The target is integration host factor subunit beta from Pseudomonadota.

Target sequence: MTKSELIQSLVASQPQLDQRDVELAVKGLLERMSNALQAGERIEVRGFGSFCLHHRPARLGRNPKTGMSVQVPDRRVPHFKPGKELRERVDQ

Starting binder sequence: MSVEEKIEEAKESILEKIEAMKEALEGGNIKGLIRLVLEVTDIVDEDEDVEDAFIEANQVLLWALAIAESNPEQARKIIDVAEKMVEEQ

Predicted starting complex, target first:
């Protein structure tokens, strides 16, 4: 059982949250996930799939609020790979 | 196509799929929900500008999917968070 199963378990085991508390919990999970991946961990979710980091080279991007060009630095982004069980449920 | 046009086209497609996710979840159609979330993942993976705009919403949808069977009411609230994130782009 990996750290990622613990993170998912925290979301699944939460009591029924109102919408604002769900928003806060989601933000916290995104931060925890980003931190774990940047520390070199893979996040594996049993029966579901895995997250790892993909490298993205520096490039010219855009500011989503203004649409203007902006320099985007080298970065790593999460990438989800569905596991066998999840794929089999879709491919039936 | 300009970056703005790519982002807007992807946004419209993702929002349509989110509405379908809500219907699938309400109807207990977990297979349909899985397919829809993975379709959003594919949209996000195809283009780096689209990815920059929507990768966090895509992750939130994946978390909703991960709990959809055990806690569908919470999953729906999480989908609503992802929808708001997409609308704000």
């Amino acid at each position: 059982m990996t750290k990622s199963e613990l993170i998912q378990s925290l979301v699944a085991s939460q009591p029924q949250l109102d919408q604002r508390d769900v928003e806060l919990a989601v933000k916290g999970l995104l931060e925890r996930m980003s931190n774990a991946l940047q520390a070199g961990e893979r996040i594996e979710v049993r029966g579901f799939g895995s997250f790892c980091l993909h490298h993205r080279p520096a490039r010219l991007g855009r500011n989503p609020k203004t649409g203007m060009s902006v320099q985007v630095p080298d970065r790593r982004v999460p990438h989800f790979k569905p596991g066998k069980e999840l794929r089999e449920r879709v491919d039936q | 196509m300009s970056v703005e046009e790519k982002i807007e086209e992807a946004k419209e497609s993702i929002l349509e799929k989110i509405e379908a996710m809500k219907e699938a979840l309400e109807g207990g159609n977990i297979k349909g929900l899985i397919r829809l979330v993975l379709e959003v993942t594919d949209i996000v993976d195809e283009d780096e500008d689209v990815e920059d705009a929507f990768i966090e919403a895509n992750q939130v949808l994946l978390w909703a999917l991960a709990i959809a069977e055990s806690n569908p009411e919470q999953a729906r609230k999480i989908i609503d968070v992802a929808e708001k994130m997409v609308e704000e782009q």

All structures and binding effects described here are computed, and however reasonable they seem, none has been measured.

## Step 1: V3E+L62Y

On this prediction, V3E+L62Y would make binding weaker. In the starting binder, Val3 rests against target Arg62, and Leu62 sits among the target's Phe48, Phe51 and Phe80. The variant cannot be placed reliably, so its contacts are unknown, but a larger ring bearing a hydroxyl may fit poorly in that nonpolar cluster. The starting sequence remains the working design.

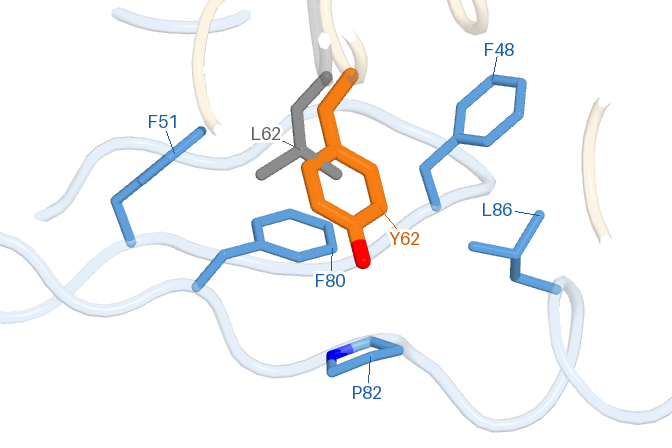
L62Y, with the old side chain gray, the new one orange, and target residues including Phe48, Phe51 and Phe80 blue. Each close-up shows one of several predicted models, with close polar atoms joined by dashes; some don't hold up in repeat predictions, and the text doesn't count them.

## Step 2: I67W+E69W

Following I67W+E69W, the modelled complex is far less stable. Binder Ile67 ordinarily touches target Val11, and binder Glu69 forms a salt bridge with target Arg89. No dependable arrangement emerges with the tryptophans, perhaps because they add bulk while removing a charge pair. Neither is kept.

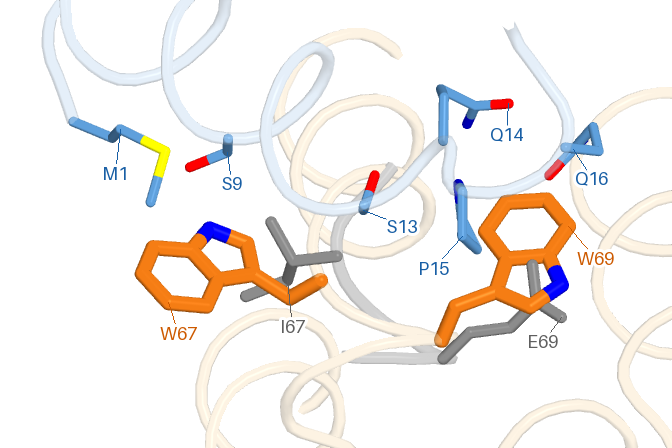
I67W+E69W near target Ser13, Gln14 and Pro15, with the old binder overlaid on the new pose.

## Step 3: L38M+D49R

L38M+D49R is expected to weaken binding greatly. In the working design, Leu38 lies against target Phe80 and Pro82, and Asp49 pairs with target Arg59. Reversing that charge could turn attraction into repulsion, although the variant's position is uncertain and the methionine may share the blame. The pair is dropped.

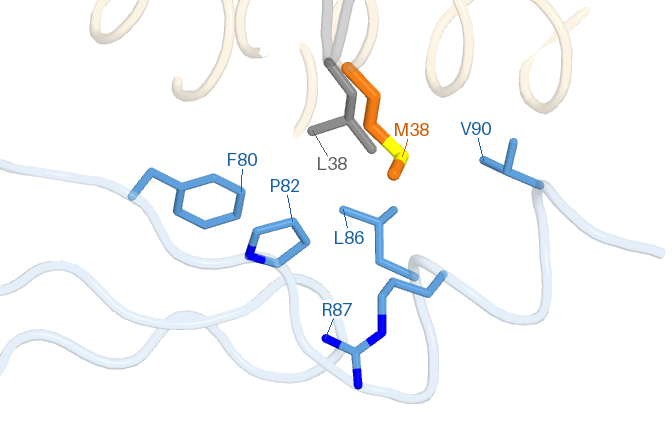
L38M beside target Phe80, Pro82 and Leu86.

## Step 4: L65F+V81L

L65F+V81L makes the design bind far worse in the prediction. Binder Leu65 normally meets target Phe48, while binder Val81 fits against Glu23 and Val26 on a target helix. Both replacements are hydrophobic but larger, which suggests crowding, though there is no trustworthy structure to confirm it. The working design is unchanged.

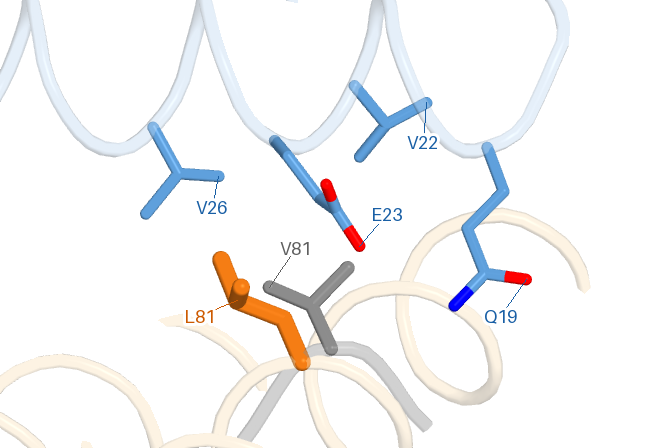
V81L beside target Gln19, Val22, Glu23 and Val26.

## Step 5: L62I+W63F

Checked in silico, L62I+W63F leaves binding about the same. Binder Ile62 retains the leucine's contacts with target Phe51 and Phe80 but misses Phe48. Binder Phe63 keeps target Met33 and exchanges Ile7 for Leu29 and Leu30.

Elsewhere, binder Gln59 gains a hydrogen bond to the backbone of target Pro78, while the backbone of binder Glu48 loses its bond to target Arg59. Gains and losses appear to balance, and the substitutions are not adopted.

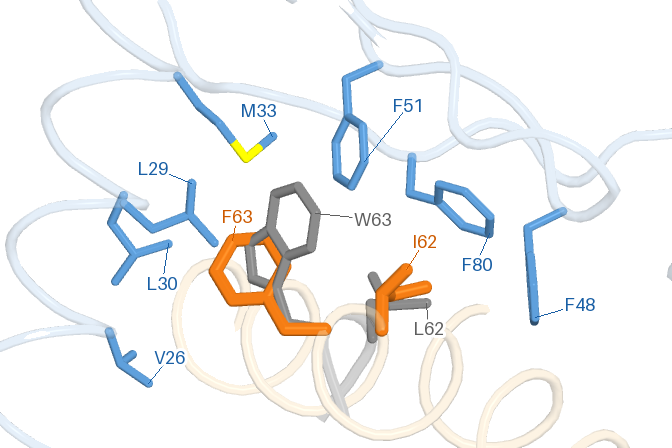
L62I+W63F among target Leu29, Leu30, Met33, Phe48, Phe51 and Phe80.

## Step 6: L62M+Q74N

On this prediction, L62M+Q74N would weaken binding. Binder Met62 reaches target Phe48 and Phe80 but gives up Phe51. Binder Asn74 replaces the glutamine's contact with target Leu17 by a hydrogen bond to the backbone of target Gln14.

The binder's Trp63 also leaves target Ile7 for Val26 and Leu30, and its Ile67 loses target Val11. The new contacts may not repay the lost packing, and the working design stands.

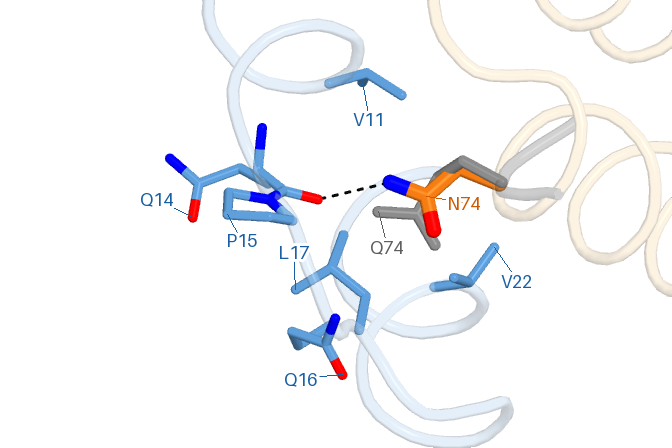
Q74N near target Gln14, Pro15 and Leu17.

## Step 7: I34L+E56V

Following I34L+E56V, the complex is predicted to be much less stable. Binder Ile34 nestles against target Leu86, Arg89 and Val90, whereas binder Glu56 only grazes target Leu30. The variant has no well-defined placement, and the old contacts do not explain so large a loss. Both substitutions are set aside.

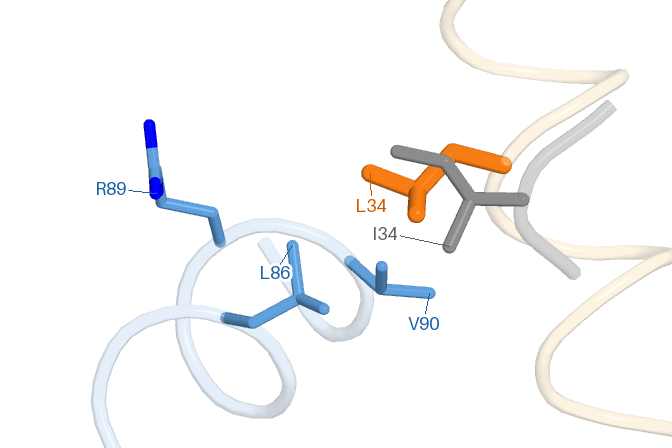
I34L with target Leu86, Arg89 and Val90.

## Step 8: D45T+E51Q

D45T+E51Q is expected to weaken binding. Binder Asp45 brushes target His79, and Thr45 finds no lasting partner. Binder Gln51 still hydrogen-bonds to target Arg56, but a neutral amide cannot preserve the glutamate's salt bridge. Lost charge attraction is a likely cause, though binder Leu38 also slips off target Phe80. Both acids stay in the working design.

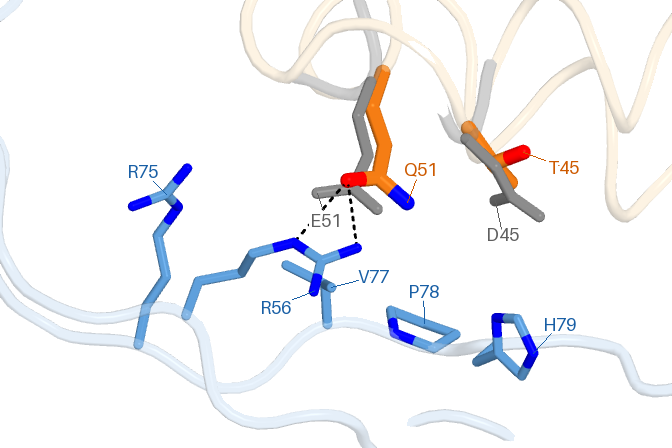
D45T+E51Q near target Arg56, Arg75 and His79.

## Step 9: L38F+V60W

L38F+V60W makes the design bind far worse, as modelled. Binder Leu38 already fits against target Phe80 and Pro82, and binder Val60 against target Val26 and Leu30. Aromatic rings may overfill these spaces, although the new complex is too uncertain to show a clash. Neither substitution goes forward.

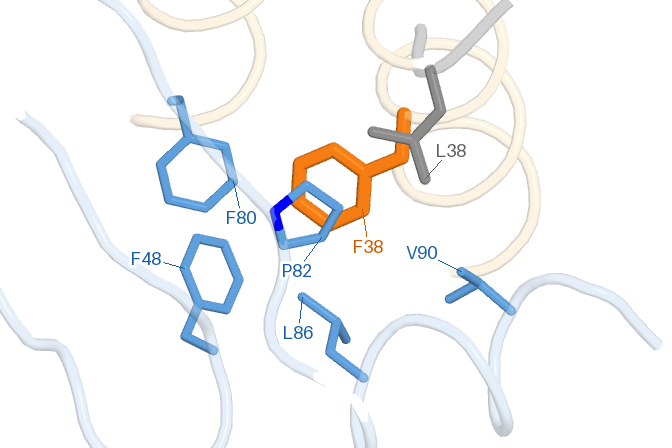
L38F among target Phe48, Phe80, Pro82 and Leu86.

## Step 10: I30D+L62M

In silico, I30D+L62M looks like a large loss of affinity. Binder Ile30 makes only glancing contact with target Arg89, while binder Leu62 occupies the target's phenylalanine cluster, and no credible binding geometry survives their replacement. L62M also appears in the milder loss of step 6, so Asp30 may add a penalty, possibly by putting charge where the binder's own fold prefers a nonpolar group. The pair is discarded.

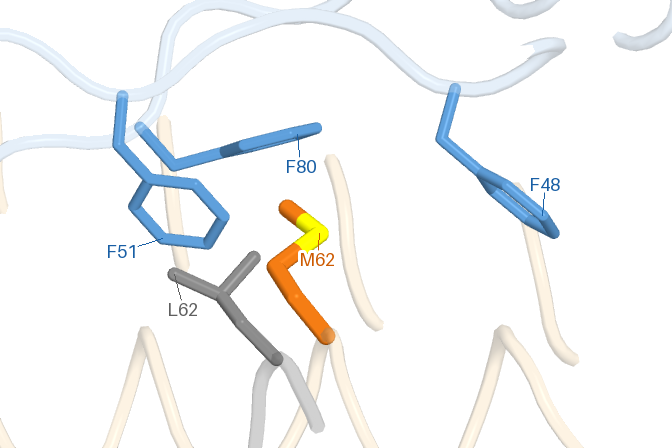
L62M facing target Phe48, Phe51 and Phe80.

## Step 11: D45G+E48R

On this prediction, D45G+E48R would make binding weaker. Binder Glu48 lies along target Arg56 and Arg59, holding the latter through a salt bridge and a backbone hydrogen bond. Arg48 instead touches target Pro57 and brings positive charge close to Arg59, where repulsion is plausible. Binder Gly45 loses the light contact with target His79 and may also loosen its own helix. The working design stays as it is.

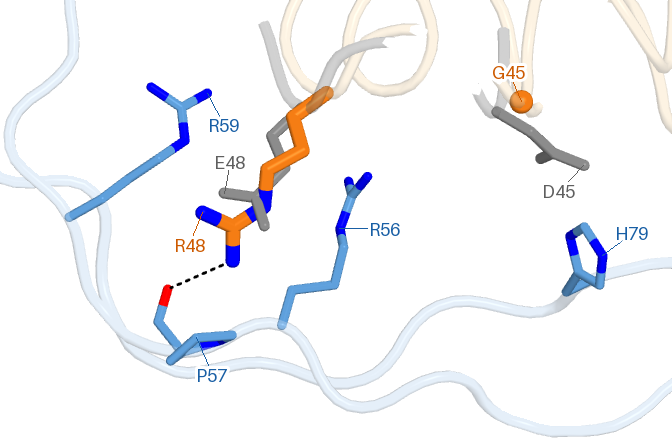
D45G+E48R with target Arg56, Pro57, Arg59 and His79.

## Step 12: R35L+D49S

Following R35L+D49S, the computed complex is far less stable. Binder Arg35 ordinarily leans on target Val90, and binder Asp49 pairs with target Arg59. The new contacts cannot be assigned, but serine cannot form that salt bridge. This echoes step 3, although neither step changes Asp49 alone. The pair is not retained.

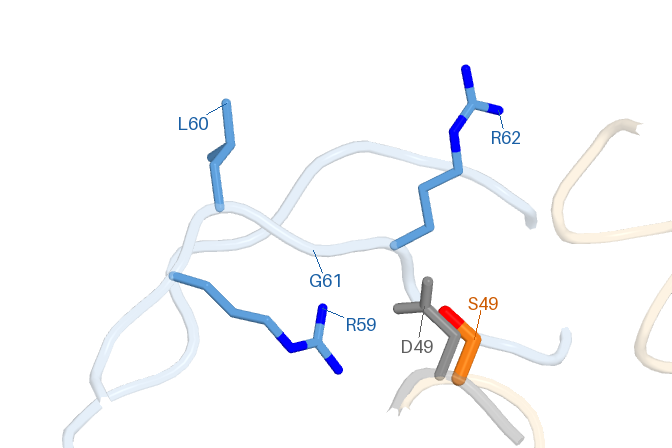
D49S near target Arg59, Leu60, Gly61 and Arg62.

## Step 13: V3D+E51Q

V3D+E51Q is expected to weaken binding sharply. It replaces the valine that touches target Arg62 and neutralizes the glutamate paired with target Arg56, leaving the binder's placement unresolved. The loss exceeds that with E51Q in step 8, which hints at a cost from Asp3 that the contacts do not explain. Neither substitution is kept.

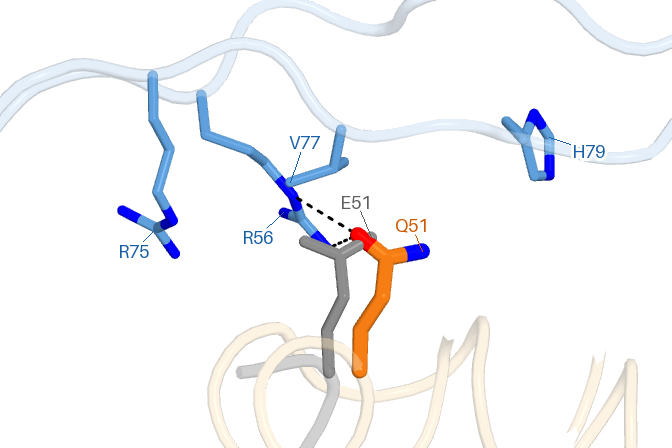
E51Q beside target Arg56, Arg75, Val77 and His79.

## Step 14: I34K+K77E

I34K+K77E makes predicted binding far worse. Lys34 introduces charge where the binder's isoleucine covers target Leu86 and Val90, next to the positive Arg89. Glu77 replaces a binder lysine that hydrogen-bonds to the backbone of target Leu17 and lies against Val22, and a carboxylate cannot act as a donor in the same way. Either could be damaging, but the variant yields no reliable structure, and both are dropped.

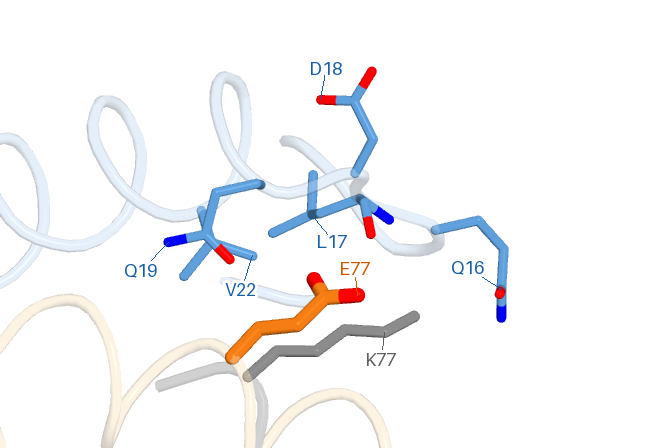
K77E near target Leu17, Asp18, Gln19 and Val22.

## Step 15: D52E+I55W

Checked in silico, D52E+I55W looks like a downgrade. Binder Asp52 forms salt bridges with target Arg59 and Arg75, whereas the longer Glu52 keeps only Arg75. Binder Trp55 lies across target Val77 and Pro78, where the isoleucine merely skims Pro78.

Among other shifts, the backbone of binder Glu48 loses its hydrogen bond to target Arg59. The added packing apparently fails to offset these losses, and the working design is retained.

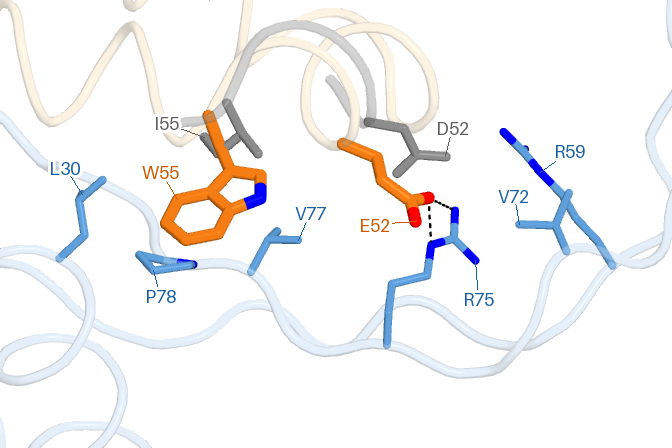
D52E+I55W with target Arg59, Arg75, Val77 and Pro78.

## Step 16: L62V+A66M

On this prediction, L62V+A66M would make binding stronger. Binder Val62, though smaller than leucine, still meets target Phe48, Phe51 and Phe80. Binder Ala66 touches only target Phe48, but the long, flexible Met66 extends to Leu6 and Val45 as well. The positions lie about a helical turn apart, so trimming one may leave room for the other to fill a hydrophobic recess.

Binder Leu38 and Asp42 also engage target Arg87, the latter through a salt bridge, and binder Thr41 meets target Pro82. Some contacts lapse, including that of binder Val3 with target Arg62. The variant becomes the working design, with credit belonging to the pair.

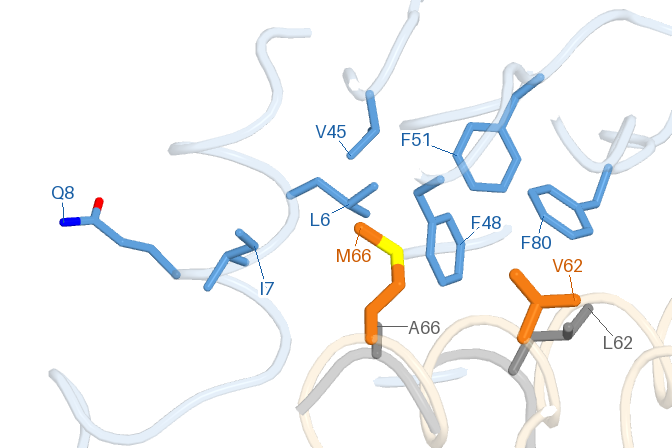
L62V+A66M among target Leu6, Val45, Phe48, Phe51 and Phe80.

## Step 17: K31Q+I55S

Following K31Q+I55S, the modelled complex is more stable. In the working design, Lys31 touches target Val90 and Gln92. Gln31 keeps Val90 and hydrogen-bonds to the backbone of target Arg89, and its neutral amide may better suit this arginine-rich helix.

Binder Ile55, by now against target His54, Val77 and His79, gives way to a small serine beside Val77 and Pro78. Binder Glu56 shifts from target Val77 to Pro78, and binder Val60 gains target Leu30, suggesting that their helix settles differently. Both substitutions join the working design.

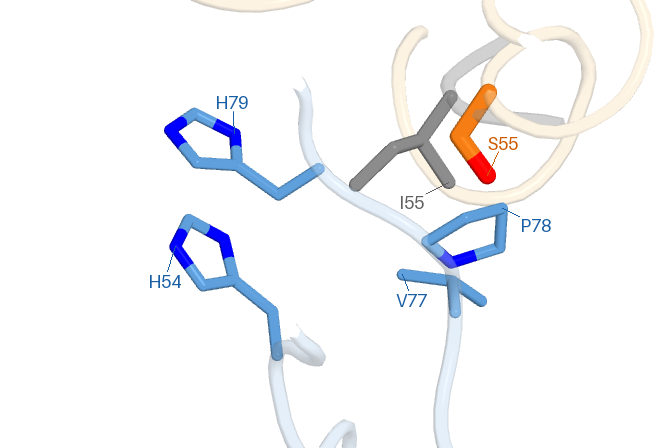
I55S beside target His54, Val77, Pro78 and His79.

## Step 18: Q59I+Q74N

Q59I+Q74N is expected to improve binding. Binder Gln59 holds a polar amide among the target's nonpolar Leu30, Met33, Phe51 and Pro78. Ile59 contacts target Phe51, Pro78 and His79, plausibly avoiding the cost of burying that amide. Nearby, binder Ser55 gains a hydrogen bond to the backbone of target Pro78, although the binder's salt bridges to target Arg59 and Arg62, from Asp52 and Glu4 respectively, disappear.

Binder residue 74 makes only marginal contact before and after, and Q74N also features in the loss at step 6. Ile59 is thus the likelier contributor, though it is not tested alone. Both are carried forward.

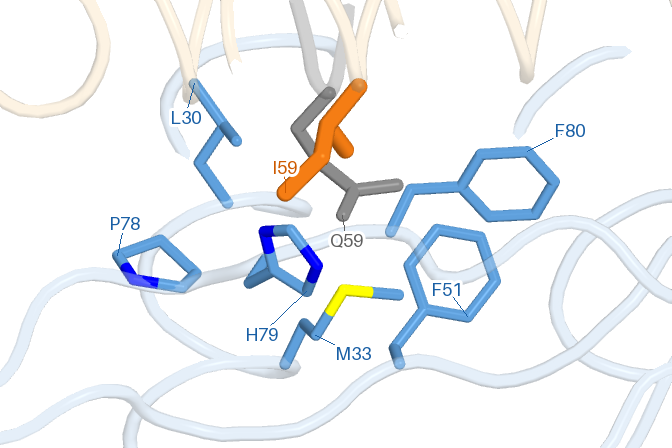
Q59I among target Leu30, Met33, Phe51, Pro78 and His79.

## The resulting design

The best design of the series carries K31Q+I55S+Q59I+L62V+A66M+Q74N. It is predicted to bind far better than the start, and its interface is modelled with confidence.

Final binder sequence: MSVEEKIEEAKESILEKIEAMKEALEGGNIQGLIRLVLEVTDIVDEDEDVEDAFSEANIVLVWALMIAESNPENARKIIDVAEKMVEEQ

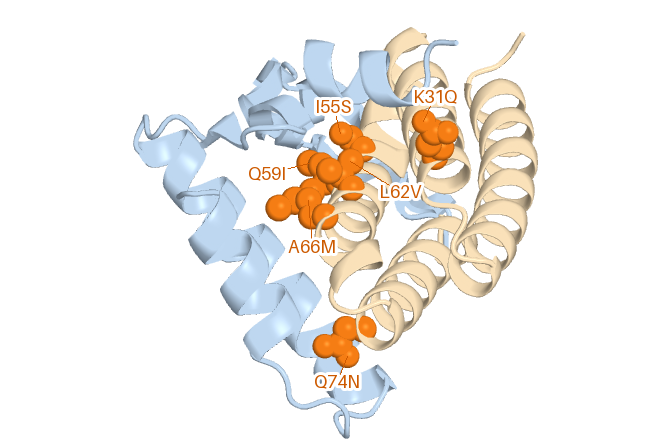
The final complex, with the target pale blue, the binder pale orange, and side chains that differ from the start as orange spheres.

## What the target asks of a binder

The predictions favor a closely fitted hydrophobic center on the binder's third helix. Ile59, Val62 and Leu65 cover the target's Phe51, Phe80 and Phe48, and Met66 reaches target Leu6 and Val45. Binder Val60, Trp63, Ile67, Ile78 and Val81 meet the target's N-terminal helices, while binder Ile34 and Leu38 cover its C-terminal helix. A compact residue at 62 with a long one at 66 is favored, as are serine at 55 and glutamine at 31, which hydrogen-bond to the target backbone.

Around that center, the predictions favor complementary charge. Binder acids at 48, 49, 51 and 52 suit the basic region around target Arg56, Arg59 and Arg75. Binder Asp42 pairs with target Arg87, and binder Lys77 and Lys84 engage the target's Leu17 backbone and Glu23.

Since every substitution is tested with a partner, the cautions are inferences. The predictions disfavor neutralizing or reversing the acidic patch, placing charge at binder positions 3, 30 or 34, and introducing aromatic bulk at 38, 55, 60, 62, 65 or 67.